The target was a bacterial superoxide dismutase, possibly a single domain of it: MYRVIEMYGDYEPWWFIEGWEEDVIMSQSFDKYYDALKYYKSCWFELEKKNPLYKSRSDLMTIFWDPADKRWCDECDEYLQQYHSLALLQDEQVIPDEKLRPGYEKQTGQEKHRSCRMKWR

The starting nanobody, numbered sequentially along the chain, was: QVQLQESGGGLVQPGGSLRLSCAASGLTFSNYILSWYRQAPGKERELVATTDPFGDDTQYADSVKGRFTISRDNAKNTVSLQMNSLKPEDTAVYYCNLLYNVLGQRTEYWGQGTQVTVSS

Modelled complex:
């Protein structure tokens, strides 16, 4: 079972911060890996059109963002960068090492680290 | 059986360095967020450093930025914390932590801790 998820929120998808499921705005399940991968790539290109920056990883997770898209966080006393994200999961887990895709590793910008996340863990 | 073993703690003078290591058996690290926490006497446990399952992204407490470096070796199932320019305020028991939190499942393991003492 493979799942492609799209998220929008305060965190990169690879942290799986408690409650991360509340940031999911789209989820599609697939029986076959290649069907999930095609769908992931399709969503990837649509998000690239809408966002000036991205970081795509070989583990089939990507963040897309606009530096102007920030949210004030009262708890953190700072603005937090918002991310529009994609992930492809296998059996509700990150993909195994043998399915890594080095050719997918590329980026157009750098994400900002969040000090607020450190205080809440 | 999952087992975590920290090592590398000890007594060091201010300005010195230590390297903590945490080795795991009974699991594969590659799915886990790896973190180091510390707890000083009379204080709450605090997050010191964390790295994502891929080892690509890291975060640090403001009090240790620039002095501490977390690293992971998924092939050896180890995570390390290089601690430089140590201060008396860094004195604490340091714990490694493994966290997996995906779709309704949360699995977390803690090490037993290793003492770091920074004292003249």
């Amino acid at each position: 079972m493979y799942r492609v998820i799209e998220m929008y929120g305060d965190y990169e998808p690879w942290w799986f911060i408690e409650g991360w499921e509340e940031d999911v705005i789209m989820s599609q399940s697939f029986d076959k890996y290649y069907d999930a991968l095609k769908y992931y790539k399709s969503c990837w290109f649509e998000l690239e059109k809408k966002n000036p920056l991205y970081k795509s990883r070989s583990d089939l997770m990507t963040i897309f963002w606009d530096p102007a898209d920030k949210r004030w966080c009262d708890e953190c006393d700072e603005y937090l960068q918002q991310y529009h994200s994609l992930a492809l999961l296998q059996d509700e887990q990150v993909i195994p090492d043998e399915k890594l895709r080095p050719g997918y590793e590329k980026q157009t910008g750098q994400e900002k680290h969040r000090s607020c996340r450190m205080k809440w863990r | 059986q999952v087992q975590l073993q920290e090592s590398g703690g000890g007594l060091v003078q201010p300005g010195g360095s230590l390297r903590l290591s945490c080795a795991a058996s009974g699991l594969t690290f590659s799915n886990y967020i790896l973190s180091w926490y510390r707890q000083a006497p009379g204080k709450e446990r605090e997050l010191v450093a964390t790295t994502d399952p891929f080892g690509d992204d890291t975060q640090y407490a403001d009090s240790v930025k620039g002095r501490f470096t977390i690293s992971r070796d998924n092939a050896k199932n180890t995570v390390s914390l290089q601690m430089n320019s140590l201060k008396p305020e860094d004195t604490a028991v340091y714990y490694c932590n493994l966290l997996y939190n995906v779709l309704g499942q949360r699995t977390e393991y803690w090490g037993q801790g290793t003492q770091v003492t920074v004292s003249s």

Every structure and binding effect described here came from a predictive model, not a laboratory test.

The first mutant combined D52E in CDR2 with Q105K in CDR3, and its predicted hold on the target was far looser. The binder's D52 had rested against target W14 and W15 and formed a salt bridge with target R57, while Q105 had no stable contact. The mutant could not be placed reliably. Glutamate keeps the charge but is longer, which may have been too much beside the tryptophans, although Q105K could have contributed.

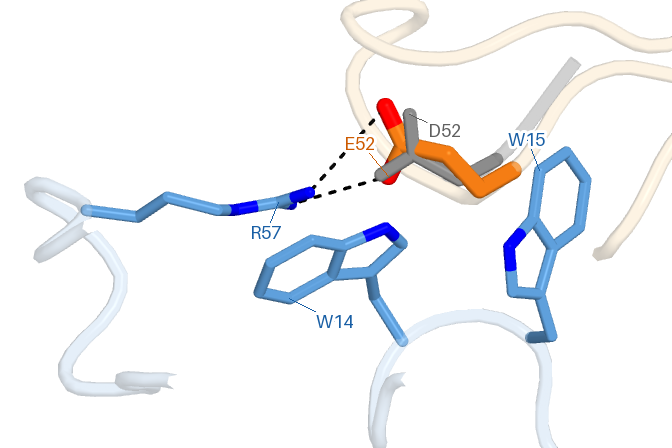
D52E beside target W14, W15 and R57, with the old side chain in gray, the new one in orange and target residues in blue. In every panel, a dashed line is a polar contact in that particular model; the text goes by what most predictions agree on, which may be fewer bonds.

Predicted affinity after T51L and D52N, both in CDR2, stood far below that of the parent, still the starting design. The binder's T51 had only grazed target W15. Asparagine is close to aspartate in size but lacks the charge for a salt bridge with target R57. That loss was a plausible cause, but no dependable complex emerged, and the bulkier L51 could not be excluded.

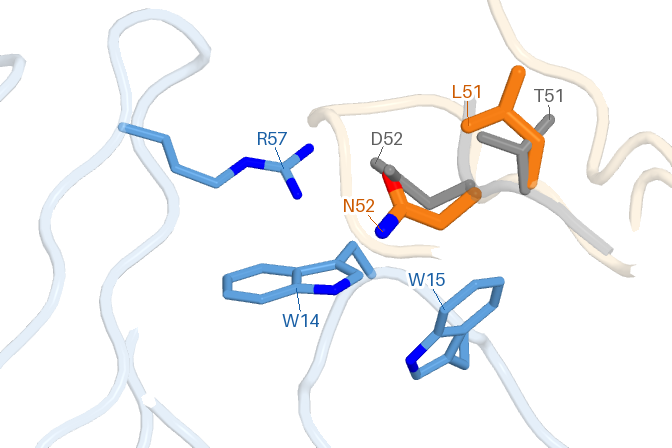
D52N and T51L laid onto the parent's pose, near target W14, W15 and R57.

V102H in CDR3 was evaluated next, and the computed effect on binding was favorable. Valine had lain against target F16 and E92. Histidine kept F16, reached target W20 and hydrogen-bonded to the backbone of E92. A ring that can also donate a hydrogen bond seemed to suit this partly aromatic, partly polar patch, even though binder Y100 lost its packing with target Q93 and binder L103 left W20. This mutant became the parent.

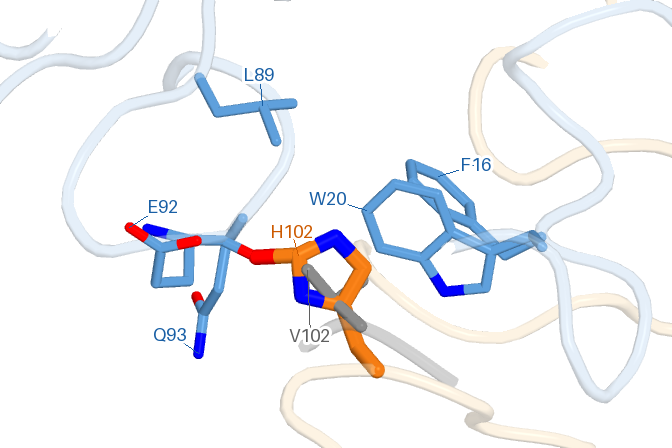
V102H among target F16, W20, E92 and Q93.

With S30R in CDR1 and N101Y in CDR3, the modelled hold was tighter. Serine had scarcely reached target V94, whereas the long, positive arginine formed a salt bridge with target D97 and a hydrogen bond to the backbone of I95. At binder position 101, hydrogen bonds to target F16 and W20 gave way to a tyrosine lying across I17, E18 and W20, and the neighboring H102 lost contact with F16. The charge pair, the broader packing or both could have explained the gain. Both mutations were kept.

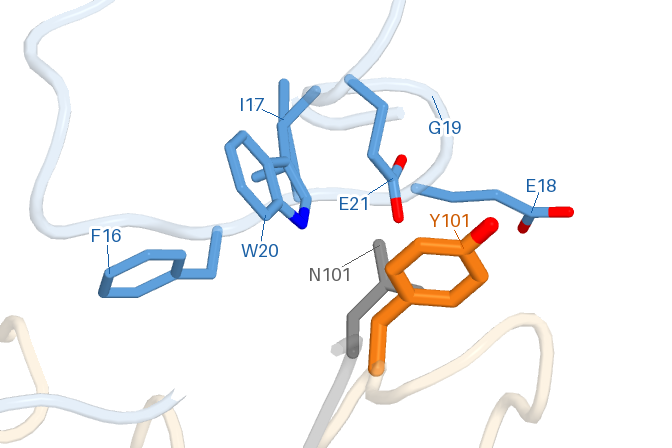
N101Y along the target stretch from F16 to E21.

Expected affinity after the CDR3 mutations L99Y and T107S stood above the parent's. Leucine had only brushed target R121. Tyrosine, which carries a polar tip on a large ring, met target I17 and hydrogen-bonded to the backbone of E18. Binder E108 also gained a salt bridge with target R121. Neither residue at 107 made a lasting contact, so L99Y offered the more visible explanation, but it was not tested alone. The pair was carried forward.

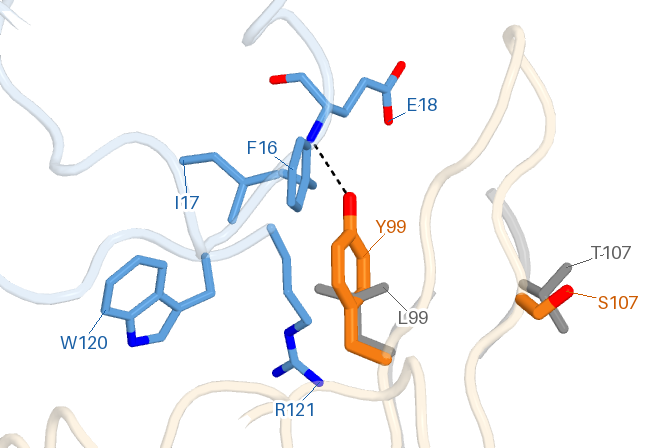
L99Y and T107S, with target I17, E18 and R121 among the residues drawn.

Y101N and H102V restored the original residues at both positions, and the prediction was unfavorable. Asparagine recovered its hydrogen bonds to target F16 and W20 but gave up the tyrosine's packing. Valine returned to target F16 and E92, where histidine had by then settled against E92 and Q93. Elsewhere, binder Q59 lost target M118, and binder D52 came near the like charge of target D59. The result agreed with the earlier gains from rings here, and the parent was retained.

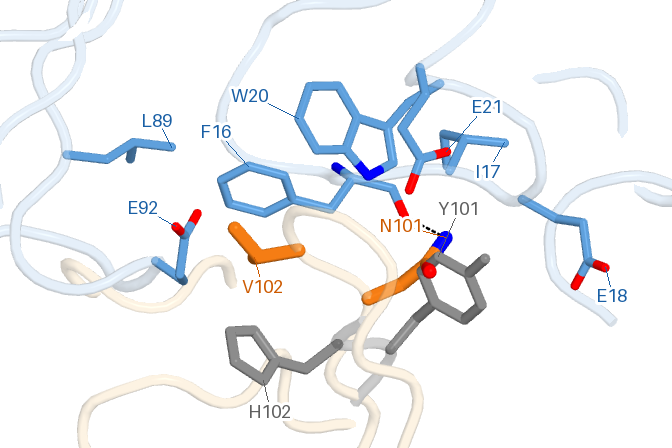
Y101N and H102V near target F16, I17, E18, W20 and E92.

The next mutation was F54L in CDR2, and the predicted grip was tighter. Phenylalanine had sat against target R57 and L100. Leucine kept both and also touched target D59, suggesting that a smaller, branched hydrophobe fitted this spot more easily. Farther away, binder N31 gained a hydrogen bond to target Q93, and binder H102 gained one to the backbone of target D91. F54L joined the parent.

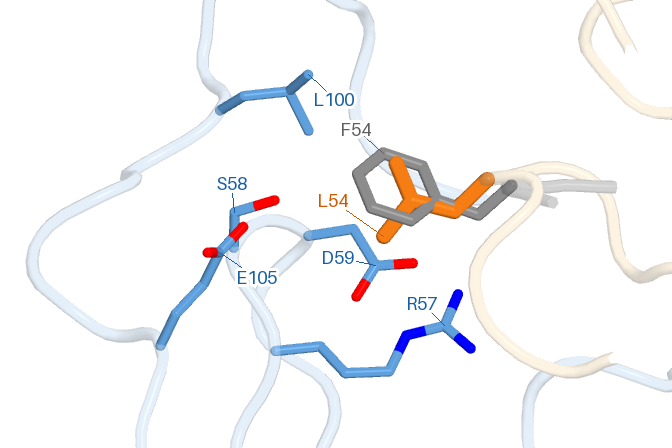
F54L beside target R57, D59 and L100.

After D52S and Y101W, computed affinity fell far below the parent's. Serine still touched target W15 but lost W14 and the R57 salt bridge, and nearby binder L54 came away from target R57 and L100. Tryptophan kept target E18 and traded W20 for I17 and a hydrogen bond to E21. The loosening of CDR2 pointed toward D52S, though the two effects could not be separated. Neither mutation was kept.

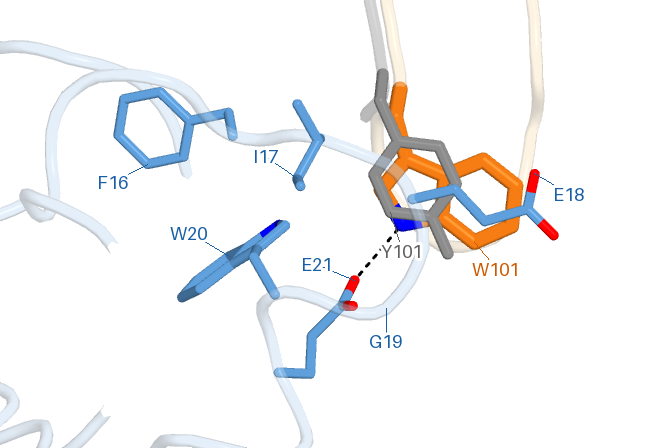
Y101W near target I17, E18, W20 and E21.

For I33L in CDR1, the predicted effect on binding was about neutral. Both isomers leaned on target W15, so the branching of this hydrophobe appeared to matter little. Binder R30 and N31 gained contacts around target Q93 and V94, while binder Y100 and H102 lost hydrogen bonds to target Q93 and D91, respectively. The parent kept its isoleucine.

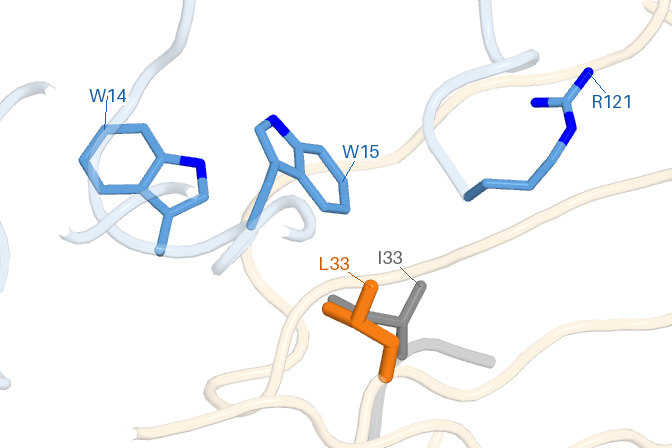
I33L beside target W14 and W15.

P53E in CDR2 together with Y101F gave a looser modelled hold. Proline had hardly contacted target W14, and glutamate reached target F16 and V94. Phenylalanine stayed against target W20 and hydrogen-bonded to it through its own backbone, but lost E18. Binder L54 also lost target L100. Placing a charge among hydrophobic residues, freeing a loop that proline had stiffened, or removing the tyrosine hydroxyl could each have been responsible. The mutant was set aside.

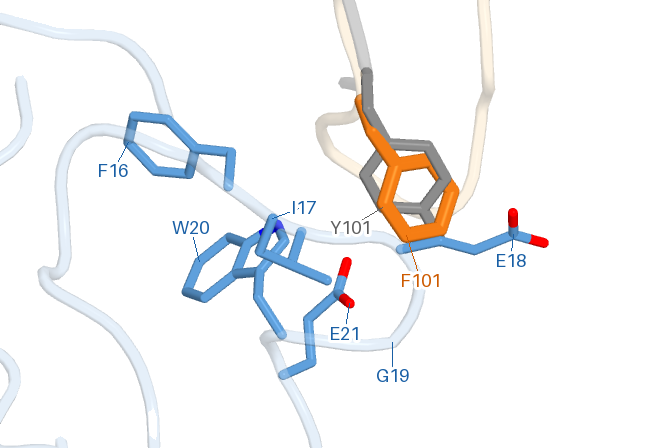
Y101F near target E18 and W20.

Predicted affinity after N31R in CDR1 stood roughly level with the parent's. Arginine hydrogen-bonded to target Q93 as asparagine had, and its charge found no salt-bridge partner, which may explain why it added nothing. Binder R30 and P53 gained contact with target V94, while binder Y100 and H102 lost their hydrogen bonds to the target. The parent was unchanged.

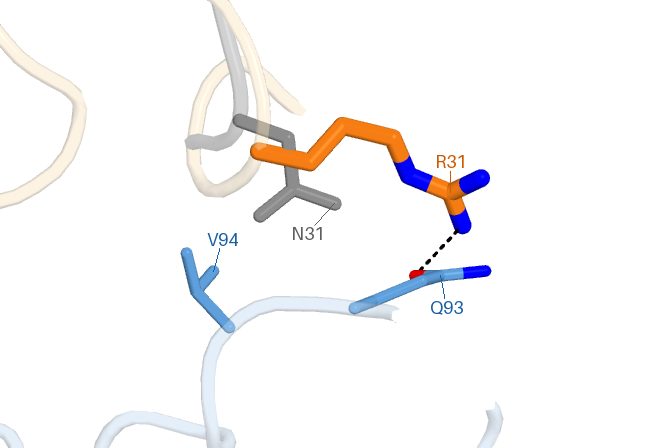
N31R beside target Q93 and V94.

R30N and G104S were evaluated together, and the computed verdict was unfavorable. Asparagine still hydrogen-bonded to target D97, but the salt bridge and the bond to the target's I95 backbone were gone. Serine at binder position 104 only skimmed target E21, as glycine had. In the framework, binder Y37 and L47 lost target R121 and M118, while binder D62 gained a salt bridge with target R117. The result supported a long, positive residue at 30, although serine might also have strained CDR3. The mutations were dropped.

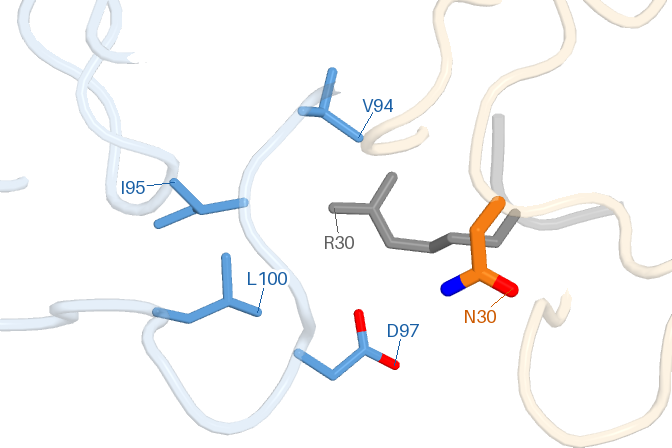
R30N near target V94, I95 and D97.

With D52L alone, the expected hold was far looser. Leucine is shaped much like aspartate but cannot pair with target R57, and the model found no trustworthy placement for the binder. This isolated position 52 as critical and suggested that hydrophobic contact with target W14 and W15 could not replace the salt bridge. The parent kept D52.

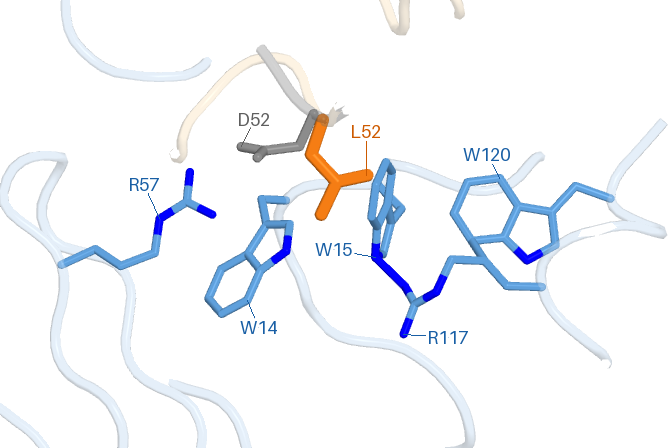
D52L laid onto the parent's pose, near target W14, W15 and R57.

Modelled affinity after D57F in CDR2 stood far below the parent's. The binder's aspartate had rested against target W14 and W15 and hydrogen-bonded to W14, despite lying near the like charge of target E12. Phenylalanine removed that repulsion, kept both tryptophans and reached target K55, R57 and E111, but lost the hydrogen bond. Binder Y100 and H102 lost theirs too, as they had in the neutral mutants. The W14 bond probably mattered more than added surface, and the ring may have crowded the charged residues. D57 was retained.

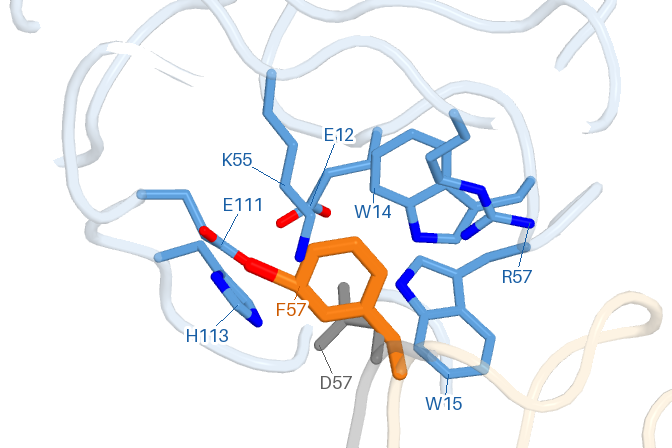
D57F among target E12, W14, W15, K55, R57 and E111.

For N31D with Y101R, the predicted effect on binding was strongly unfavorable. Aspartate lost the hydrogen bond to target Q93 and made only glancing contact there. Arginine kept the tyrosine's contacts with target E18 and W20 and added a salt bridge to E21, while binder H102 lost its bond to target D91. Aspartate's side chain normally cannot donate a hydrogen bond as asparagine and arginine can, but the contacts did not fully explain so large a drop. Neither mutation was adopted.

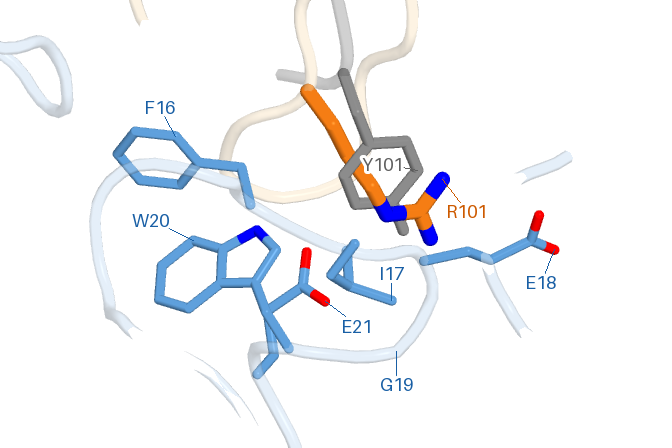
Y101R near target E18, W20 and E21.

I33R with D52Y left the computed hold far looser. Both original binder residues had touched target W15, and the mutant yielded no reliable complex. Arginine put a charge where only hydrophobes had been, and tyrosine replaced the partner of target R57 with a bulky neutral ring. Given the D52L result, position 52 alone could have accounted for the loss. The parent stood.

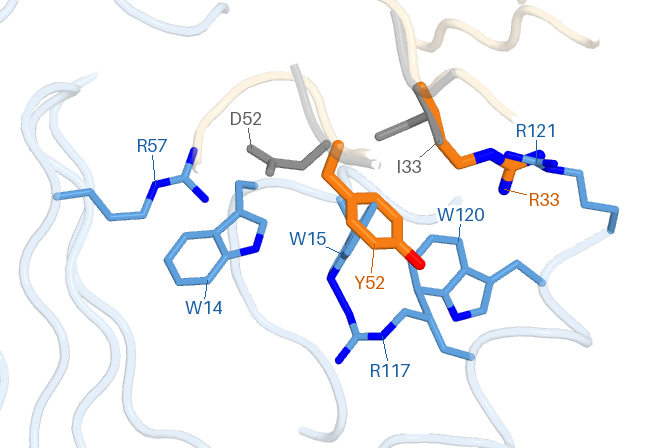
D52Y and I33R laid onto the parent's pose, near target W14, W15 and R57.

The best design carried S30R, F54L, L99Y, N101Y, V102H and T107S. Its interface was modelled with confidence, and it was predicted to bind far better than the starting nanobody.

Its sequence was: QVQLQESGGGLVQPGGSLRLSCAASGLTFRNYILSWYRQAPGKERELVATTDPLGDDTQYADSVKGRFTISRDNAKNTVSLQMNSLKPEDTAVYYCNLYYYHLGQRSEYWGQGTQVTVSS

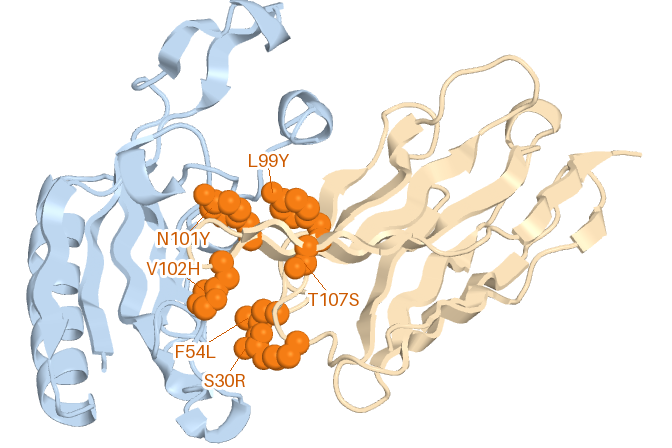
The final complex, with the target in pale blue, the binder in pale orange and the side chains that differ from the start as orange spheres.

Above all, the predictions favored short acidic side chains in CDR2 against the target's W14, W15 and R57. Binder D52 paired with R57, and every mutant that replaced it fared far worse, even with glutamate. Binder D57 hydrogen-bonded to W14 and did not tolerate phenylalanine. Binder D56, never varied, formed salt bridges with target K55 and R57. Around these, the model preferred leucine to phenylalanine at binder position 54 and accepted isoleucine or leucine at 33.

In CDR3, the predictions favored rings with polar groups: histidine at 102 beside target D91 to Q93, tyrosine at 101 against target E18 and W20, and tyrosine at 99, which ended up against target R121. The case for both tyrosines rested only on paired mutations. So did the case for arginine at 30 in CDR1, facing target D97, while position 31 accepted asparagine or arginine as a partner for target Q93. The changes to avoid were replacing binder D52 or putting a bulky hydrophobe at binder position 57, and, less certainly, replacing R30 or Y101 or introducing an acid at 31 or 53.